Designing a minibinder against Bacteroidota exodeoxyribonuclease III

The surface this binder covered on exodeoxyribonuclease III from Bacteroidota consisted mostly of beta strands and their adjoining loops. It offered hydrophobic side chains to pack against, backbone groups available for hydrogen bonding, and several charged residues. The target sequence used may represent just one domain of the enzyme.

Target sequence: MKLISWNVNGIRAIAQKNFFEDFKNLNPDILCLQETKAQDGQVAETLTHVEGYYLYSNSAGRKGYSGTAILSKTEPLSVINNIGLADHDTEGRVICAEYEQFYLINVYVPIRGTT

Starting minibinder, 94 residues: QNIFEFNLFGGLEPPNIDLDEEVKKLVEELEKLARKIYEAKNRKESRKLLREFLKQLGKFEDYIEENIDDPEEYQKLGMELLIKFFVIFPEIRQ

Folding the sequences together gives this model.
Amino acid sequence: MKLISWNVNGIRAIAQKNFFEDFKNLNPDILCLQETKAQDGQVAETLTHVEGYYLYSNSAGRKGYSGTAILSKTEPLSVINNIGLADHDTEGRVICAEYEQFYLINVYVPIRGTT
Amino acid sequence: QNIFEFNLFGGLEPPNIDLDEEVKKLVEELEKLARKIYEAKNRKESRKLLREFLKQLGKFEDYIEENIDDPEEYQKLGMELLIKFFVIFPEIRQ
Repeated sequence: MKLISWNVNGIRAIAQKNFFEDFKNLNPDILCLQETKAQDGQVAETLTHVEGYYLYSNSAGRKGYSGTAILSKTEPLSVINNIGLADHDTEGRVICAEYEQFYLINVYVPIRGTT
Repeated sequence: QNIFEFNLFGGLEPPNIDLDEEVKKLVEELEKLARKIYEAKNRKESRKLLREFLKQLGKFEDYIEENIDDPEEYQKLGMELLIKFFVIFPEIRQ
């Protein structure tokens, strides 16, 4: 199983560069994206031509900020974006995907001054 | 069934990491919860413990955001490579 983590720093920006070529060469079973900096619909539109993967996205309420996504060849049993902490649940920082054999948790951890 | 410890990076070489004492304590709490998830007797229990893990992860993120304001210091702590994702293997998922 190939698990890749990739902080893309704007999914729409990197999609105009080498994202799709690099993605094809990596051929991951599961890809975790951080800092998508796009709303869920924009993430889906940007990645519309990626075949053979299920897409899950958690956008922040604030535009152009944060955002996480998972591309998975296997459909998870469930996906959780809300951790029960209201200040966190609007930040688009976490996606938890449940599989038959494991939980996968994609996390964007900001530091002060990186916004 | 193999015990799978907290792995922040699948298939990448782990970095040399010099963690401060508070970061170590927060990571230890996450690992403790991950072990409880591993030991869960059914999926209902593991999902409940997963929620506890996610709340603790939020506290960990708060600590980093509030106390680390220099990207160079963040890199020294190895946190950039440690905290991108977690994989937890509950025993009940055979």

All structures and outcomes described here were model predictions, and none came from an experiment.

At the start, the binder's second helix laid Leu50, Phe53, Leu54 and Leu57 across target Ile83, Cys96, Tyr103, Ile105 and Val107. Salt bridges flanked this patch, joining binder Arg43 and Arg47 to target Glu98, and binder Glu65 to target Arg93. Binder residues 84, 86 and 88 paired their backbone with the target strand running from Tyr103 to Val107. Each candidate was compared with its parent, the best design at that point, and all mutations were in the binder.

Candidate 1 was Leu50Asn + Leu54Ile + Gly58Ser + Gln94Ser. Both leucines rested on target Cys96, with Leu50 also against target Tyr103 and Leu54 against target Ile83 and Ile105. Gly58, on the same helix, grazed the target, and terminal Gln94 had no lasting contact. The candidate ranked far lower, and no bound arrangement could be predicted reliably. A polar asparagine in the hydrophobic patch was a plausible cause, although isoleucine and serine could also have disturbed the helix's fit.

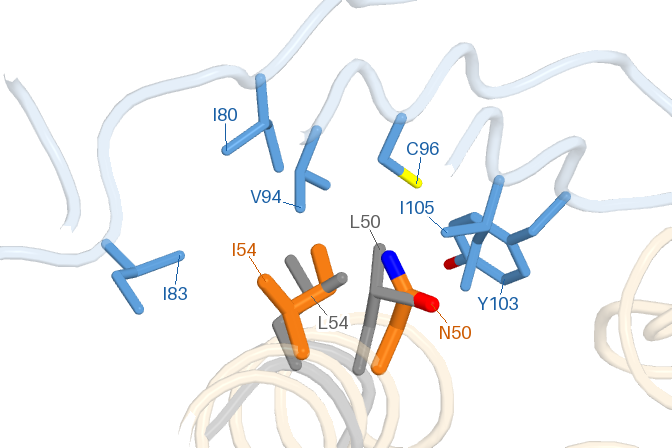
Leu54Ile and Leu50Asn, with old side chains in gray, new ones in orange, and target residues including Cys96, Tyr103 and Ile105 in blue. Throughout, dashed lines are the polar contacts of just the one model drawn; the description keeps to bonds found in a majority of the models.

Candidate 2 carried Phe86Glu alone, in the loop after the third helix. The phenylalanine lay against target Ile105 and Val107 and shared a backbone hydrogen bond with the former. This mutation was computed to be unfavorable. Glu86 kept the bond and touched target Leu104, but the ring's packing was gone, as were more distant contacts with target Ile111 and Arg112. Reduced hydrophobic coverage probably hurt in this parent.

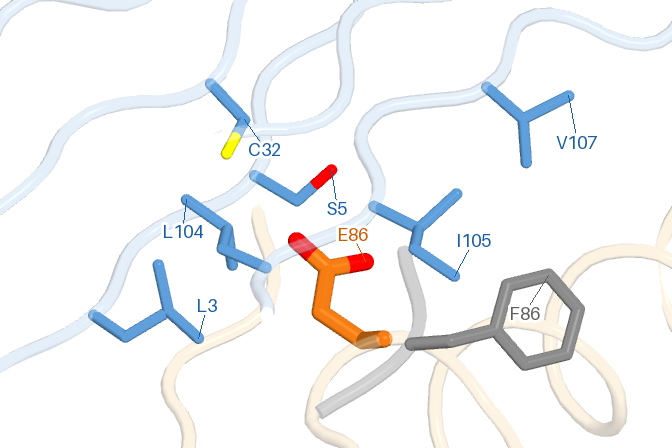
Phe86Glu beside target Leu104, Ile105 and Val107.

In candidate 3, Ile83Arg replaced a third-helix residue that leaned on target Val109. It ranked lower. The arginine found no stable partner, and the backbone bonds from binder Glu65 and Ile68 to target Arg112 disappeared. A long, charged side chain was presumably a poor match for a valine surface.

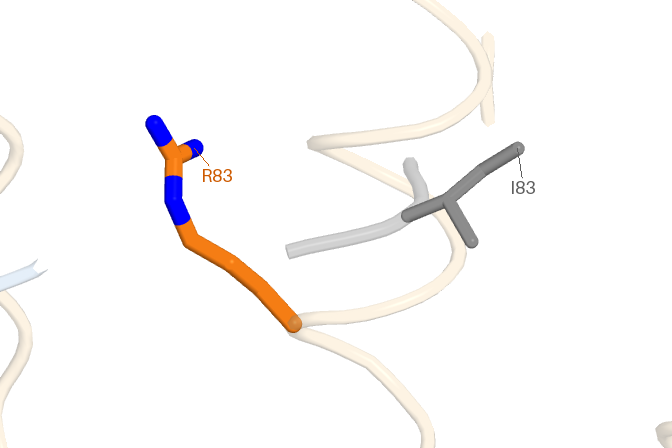
Ile83Arg, with the old binder superimposed on the new pose.

Candidate 4 combined Gln1Asn + Glu61Leu + Tyr74Val + Phe86Glu. Gln1 had no regular partner, second-helix Glu61 lay against target His88, Val107 and Val109, and third-helix Tyr74 brushed target Ile111. Phe86 sat on target Ile105 and Val107. The combination was computed to be favorable and became the parent.

Leu61 now covered target Val107, Val109 and Pro110, and Val74 settled against target Ile111. Asn1 stayed free, while Glu86 only skimmed target Gln101 and Phe102. Exchanging a carboxylate for leucine on a nonpolar surface may have helped, but no mutation could be credited individually. Phe86Glu had been unfavorable alone, so its cost was either outweighed or altered by its companions. The strand pairing also moved, with binder Ile83, Phe85 and Val87 now bonding to target Ile105, Tyr103 and Gln101, respectively.

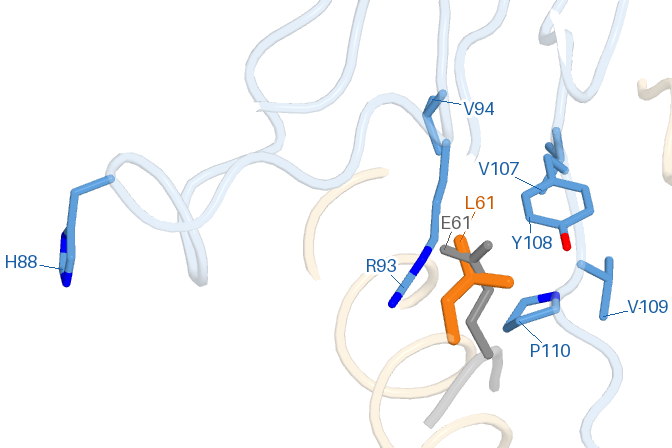
Glu61Leu among target His88, Val107, Val109 and Pro110.

Candidate 5 introduced Ile3Phe in the binder's first strand, where isoleucine touched target Trp6 and Leu26. Its rank was essentially unchanged, and the parent was kept. The ring retained both partners and added target Ile4, suggesting that the site had room for a larger hydrophobic residue but little need for one.

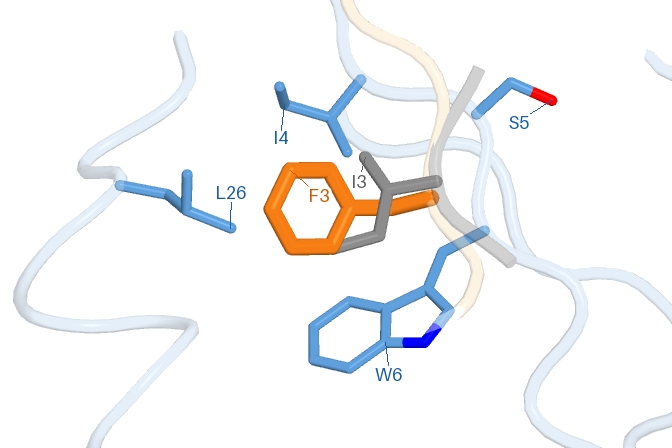
Ile3Phe with target Ile4, Ser5, Trp6 and Leu26.

Candidate 6 was Glu5Ser + Ile68Lys + Pro71Gly + Lys84Phe. Strand residue Glu5 lightly touched target Leu3 and Ile4, and loop residue Ile68 grazed target Arg112. In the third helix, Pro71 had no persistent contact and Lys84 rested on target Phe102. The set ranked lower. Phe84 added target Met1 and Lys68 lay against target Arg112, while Ser5 and Gly71 were unengaged. Neighboring positive charges, or a glycine loosening the helix, might have outweighed the added packing.

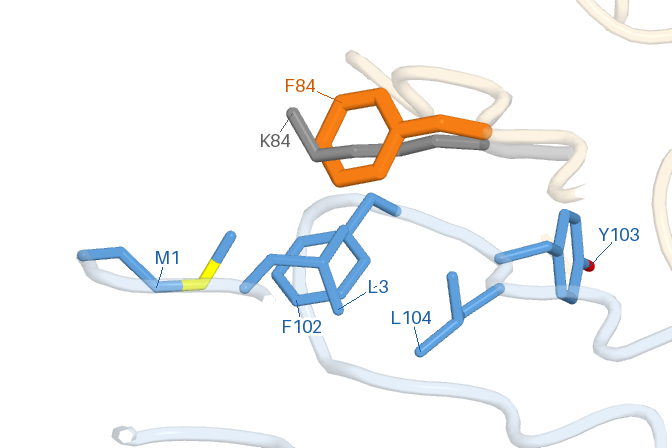
Lys84Phe near target Met1, Leu3 and Phe102.

Candidate 7 made the mutation Ile83Leu. In this parent, the isoleucine met target Ile105 through both packing and a backbone bond. The result was computed to be about neutral and was not carried forward. Leu83 held no consistent contact, so those interactions appeared dispensable here. The contrast with arginine could have reflected a preference for nonpolar residues, though the parents differed.

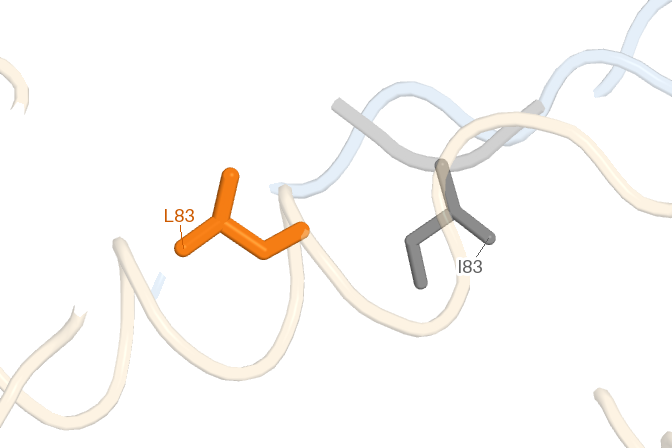
Ile83Leu, with the old binder overlaid on the new pose.

Candidate 8, Phe85Leu, altered a third-helix residue that contacted target Tyr103 and Ile105. It ranked about level with the parent, which stayed in place. Leucine gave up target Ile105 but preserved the packing and backbone bond with target Tyr103, and binder Arg43 gained a salt bridge to target Glu100. An aromatic ring seemed unnecessary at this position.

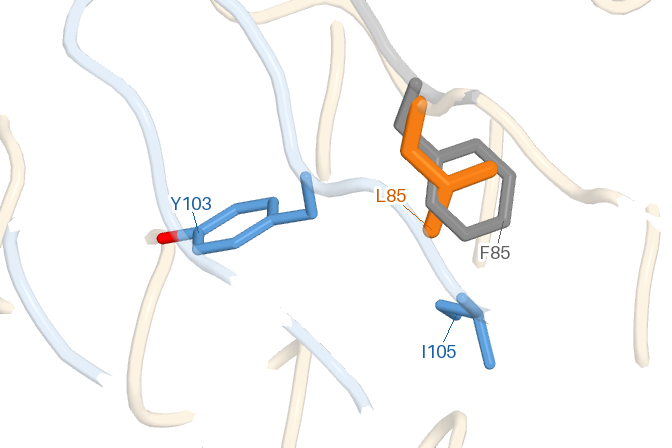
Phe85Leu next to target Tyr103 and Ile105.

Candidate 9 brought together Phe4Ser + Leu61Phe + Asp62Tyr + Val87Leu. Phe4 paired its backbone with target Ser5, Leu61 covered target Val107, Val109 and Pro110, and Asp62 just reached target Arg93. Loop residue Val87 lay along target Gln101 to Tyr103. The set was computed to be unfavorable. Phe61 and Tyr62 both reached target His88, but position 61 left target Pro110, and the backbone bonds at positions 4 and 87 vanished. The new side-chain contacts may not have compensated for the lost strand pairing.

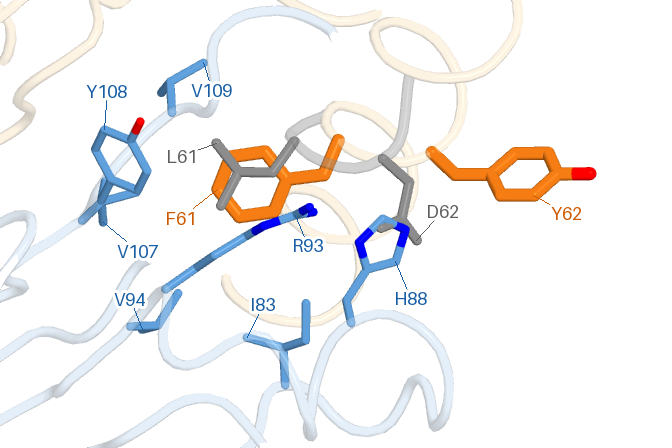
Leu61Phe and Asp62Tyr with target His88, Arg93, Val94, Val107 and Val109.

Candidate 10 was Asn2Ile + Arg47His + Lys84Leu + Phe85Val. Asn2 had a backbone bond to target Asn7, Arg47 formed a salt bridge with target Glu98, Lys84 touched target Phe102, and Phe85 met target Tyr103 and Ile105. It ranked below the parent. Ile2 disengaged, His47 made a hydrogen bond in place of the salt bridge, and Val85 lost target Ile105, while Leu84 kept its partner. Losing the charge pair or the N-terminal contact could each have contributed.

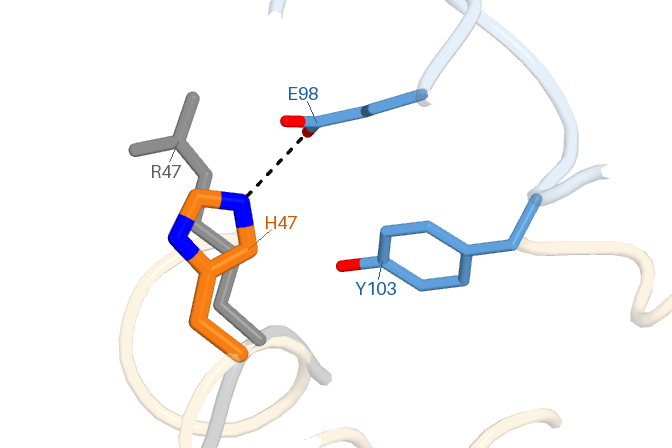
Arg47His beside target Glu98 and Tyr103.

Candidate 11 contained only Val87His. The valine bonded to the backbone of target Gln101 and nestled against that residue and target Phe102 and Tyr103. The mutation was computed to be unfavorable. Histidine made no lasting contact, the binder shifted, and its Asn2 lost the bond to target Asn7. The larger, more polar ring probably fitted poorly where the loop ran close to the target.

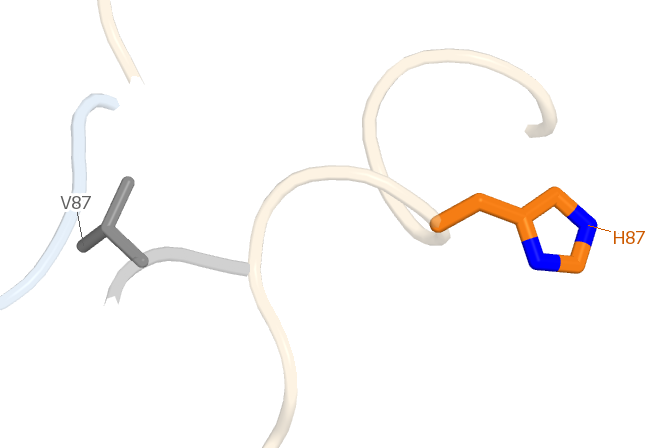
Val87His, with the old binder laid over the new pose.

Candidate 12 carried Phe89Ala, at a position in the same loop that had no stable target contact. It ranked higher and became the parent. Ala89 tucked against target Phe102 and binder Val74 gained target Val109, although binder Leu54 lost target Ile105. Removing an unengaged bulky ring likely let the loop sit closer to the surface.

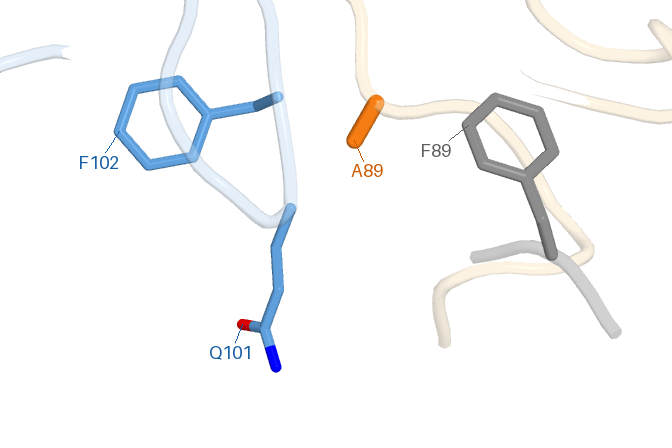
Phe89Ala near target Gln101 and Phe102, with the old binder superimposed on the new pose.

Candidate 13 combined Ile3Ala + Leu50Glu + Phe85Leu + Glu86Leu. Ile3 contacted target Trp6 and Leu26, and Leu50 sat on target Cys96 and Tyr103. Phe85 now only brushed target Ile105, while Glu86 bonded to that residue's backbone and touched target Leu104. The combination was computed to be strongly unfavorable, and the binder could not be placed with confidence. Burying a charge at position 50 was a likely culprit, echoing candidate 1, but neither candidate changed that position alone.

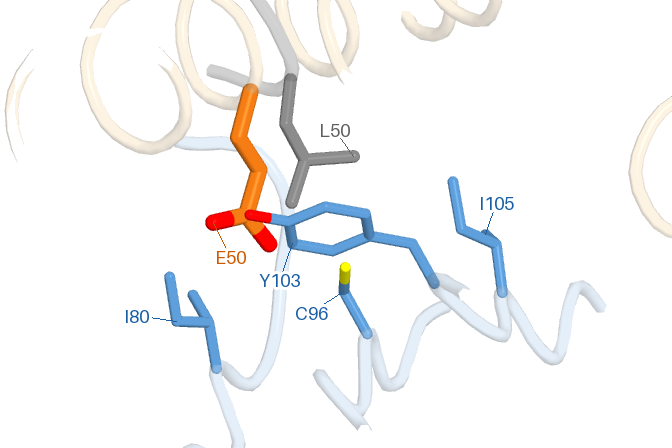
Leu50Glu with target Ile80, Cys96, Tyr103 and Ile105.

Candidate 14 was Leu61Phe + Ile64Leu + Glu86Phe + Ala89Pro. Leu61 contacted target Arg93, Val107, Val109 and Pro110, and its helix neighbor Ile64 grazed the last two. Glu86 met target Leu104 and Ile105, and Ala89 met target Phe102. This candidate ranked far lower. The binder shifted, with Phe61 leaving target Val109 and Pro110 for target Ile83, His88 and Val94. Phe86 touched target Ile105 without the backbone bond, Leu64 and Pro89 made only glancing contacts, and binder Asp62 lost its salt bridge to target Arg93. Extra bulk at 61 and a stiffer loop may both have disrupted the fit.

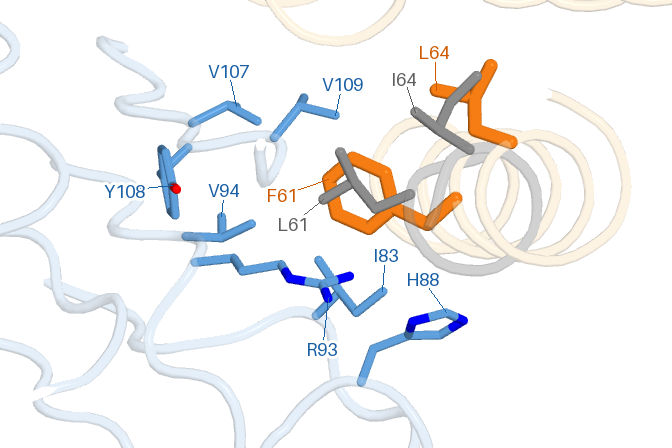
Leu61Phe and Ile64Leu with target Ile83, His88, Val94, Val107 and Val109.

Candidate 15 introduced Glu91Pro in the C-terminal loop, where the glutamate had no regular target partner. It was computed to be unfavorable. Proline had no partner either, so direct contacts did not explain the result. Binder Ala89 lost target Phe102 and binder Glu65 lost a hydrogen bond to target Tyr65, possibly through an indirect effect of restricting the backbone.

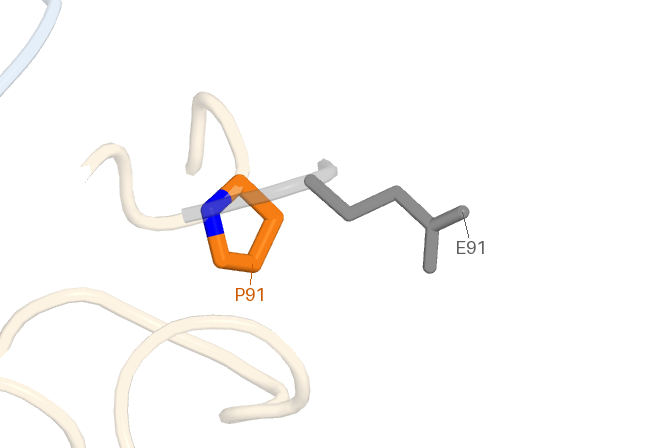
Glu91Pro, with no target residue near enough to be shown.

Candidate 16 was Leu61Trp + Glu66Gln + Pro71Leu + Pro90Met. Leu61 occupied its site around target Val107 and Val109, Glu66 bonded through its backbone to target Arg112, and the prolines touched target Ile111 and Tyr103, respectively. It ranked lower. Met90 gained a backbone bond to target Gln101, but Gln66 and Leu71 disengaged, Trp61 exchanged target Val109 for Val94, and binder Asp62 again lost its salt bridge. An oversized residue at 61 was one possible explanation.

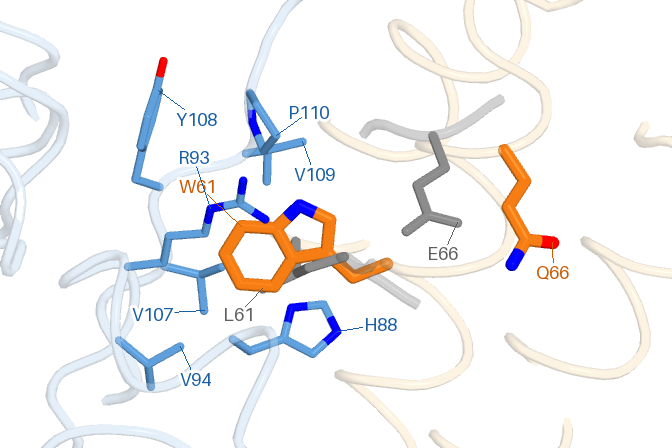
Leu61Trp and Glu66Gln with target Arg93, Val94, Val107, Val109 and Pro110.

The best design overall was candidate 12, carrying Gln1Asn + Glu61Leu + Tyr74Val + Phe86Glu + Phe89Ala. It ranked far higher than the starting design, and its interface was predicted with confidence.

Final sequence: NNIFEFNLFGGLEPPNIDLDEEVKKLVEELEKLARKIYEAKNRKESRKLLREFLKQLGKFLDYIEENIDDPEEVQKLGMELLIKFEVIAPEIRQ

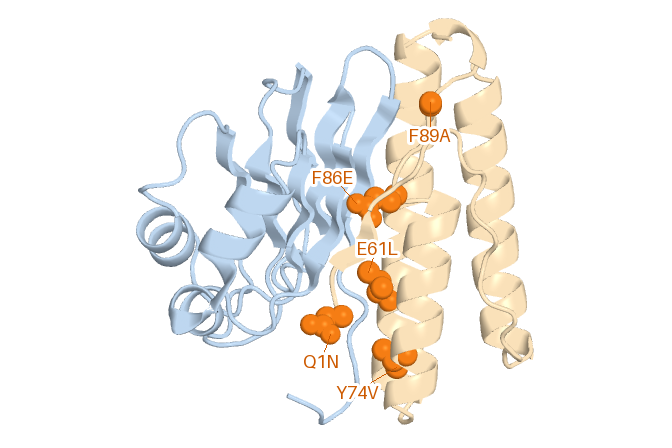
The final complex, with the target in pale blue, the binder in pale orange, and side chains that differ from the start as orange spheres.

For this target, the predictions favored a hydrophobic helix face, with binder Leu50, Phe53, Leu54, Leu57 and Leu61 covering the patch around target Cys96, Tyr103, Ile105 and Val107. Binder Pro71 and Val74 extended that coverage to target Ile111. Complementary charges bordered the patch, with binder Arg43 and Arg47 facing target Glu98, and binder Asp62 and Glu65 facing target Arg93. Backbone pairing held binder positions 2, 4 and 6 along the target's N-terminal strand, and positions 86 and 88 against target Ile105 and Tyr103. In that loop, single mutations supported compact nonpolar side chains, valine over histidine at 87 and alanine over phenylalanine at 89. Binder positions 3, 83 and 85 tolerated hydrophobic swaps.

The predictions argued directly against binder Arg83, His87 and Pro91, and against introducing Glu86 alone into the starting design. On the less certain evidence of combined mutations, they also favored avoiding polar or charged residues at binder position 50, aromatic bulk at 61, and changes that traded backbone pairing for extra side-chain contact.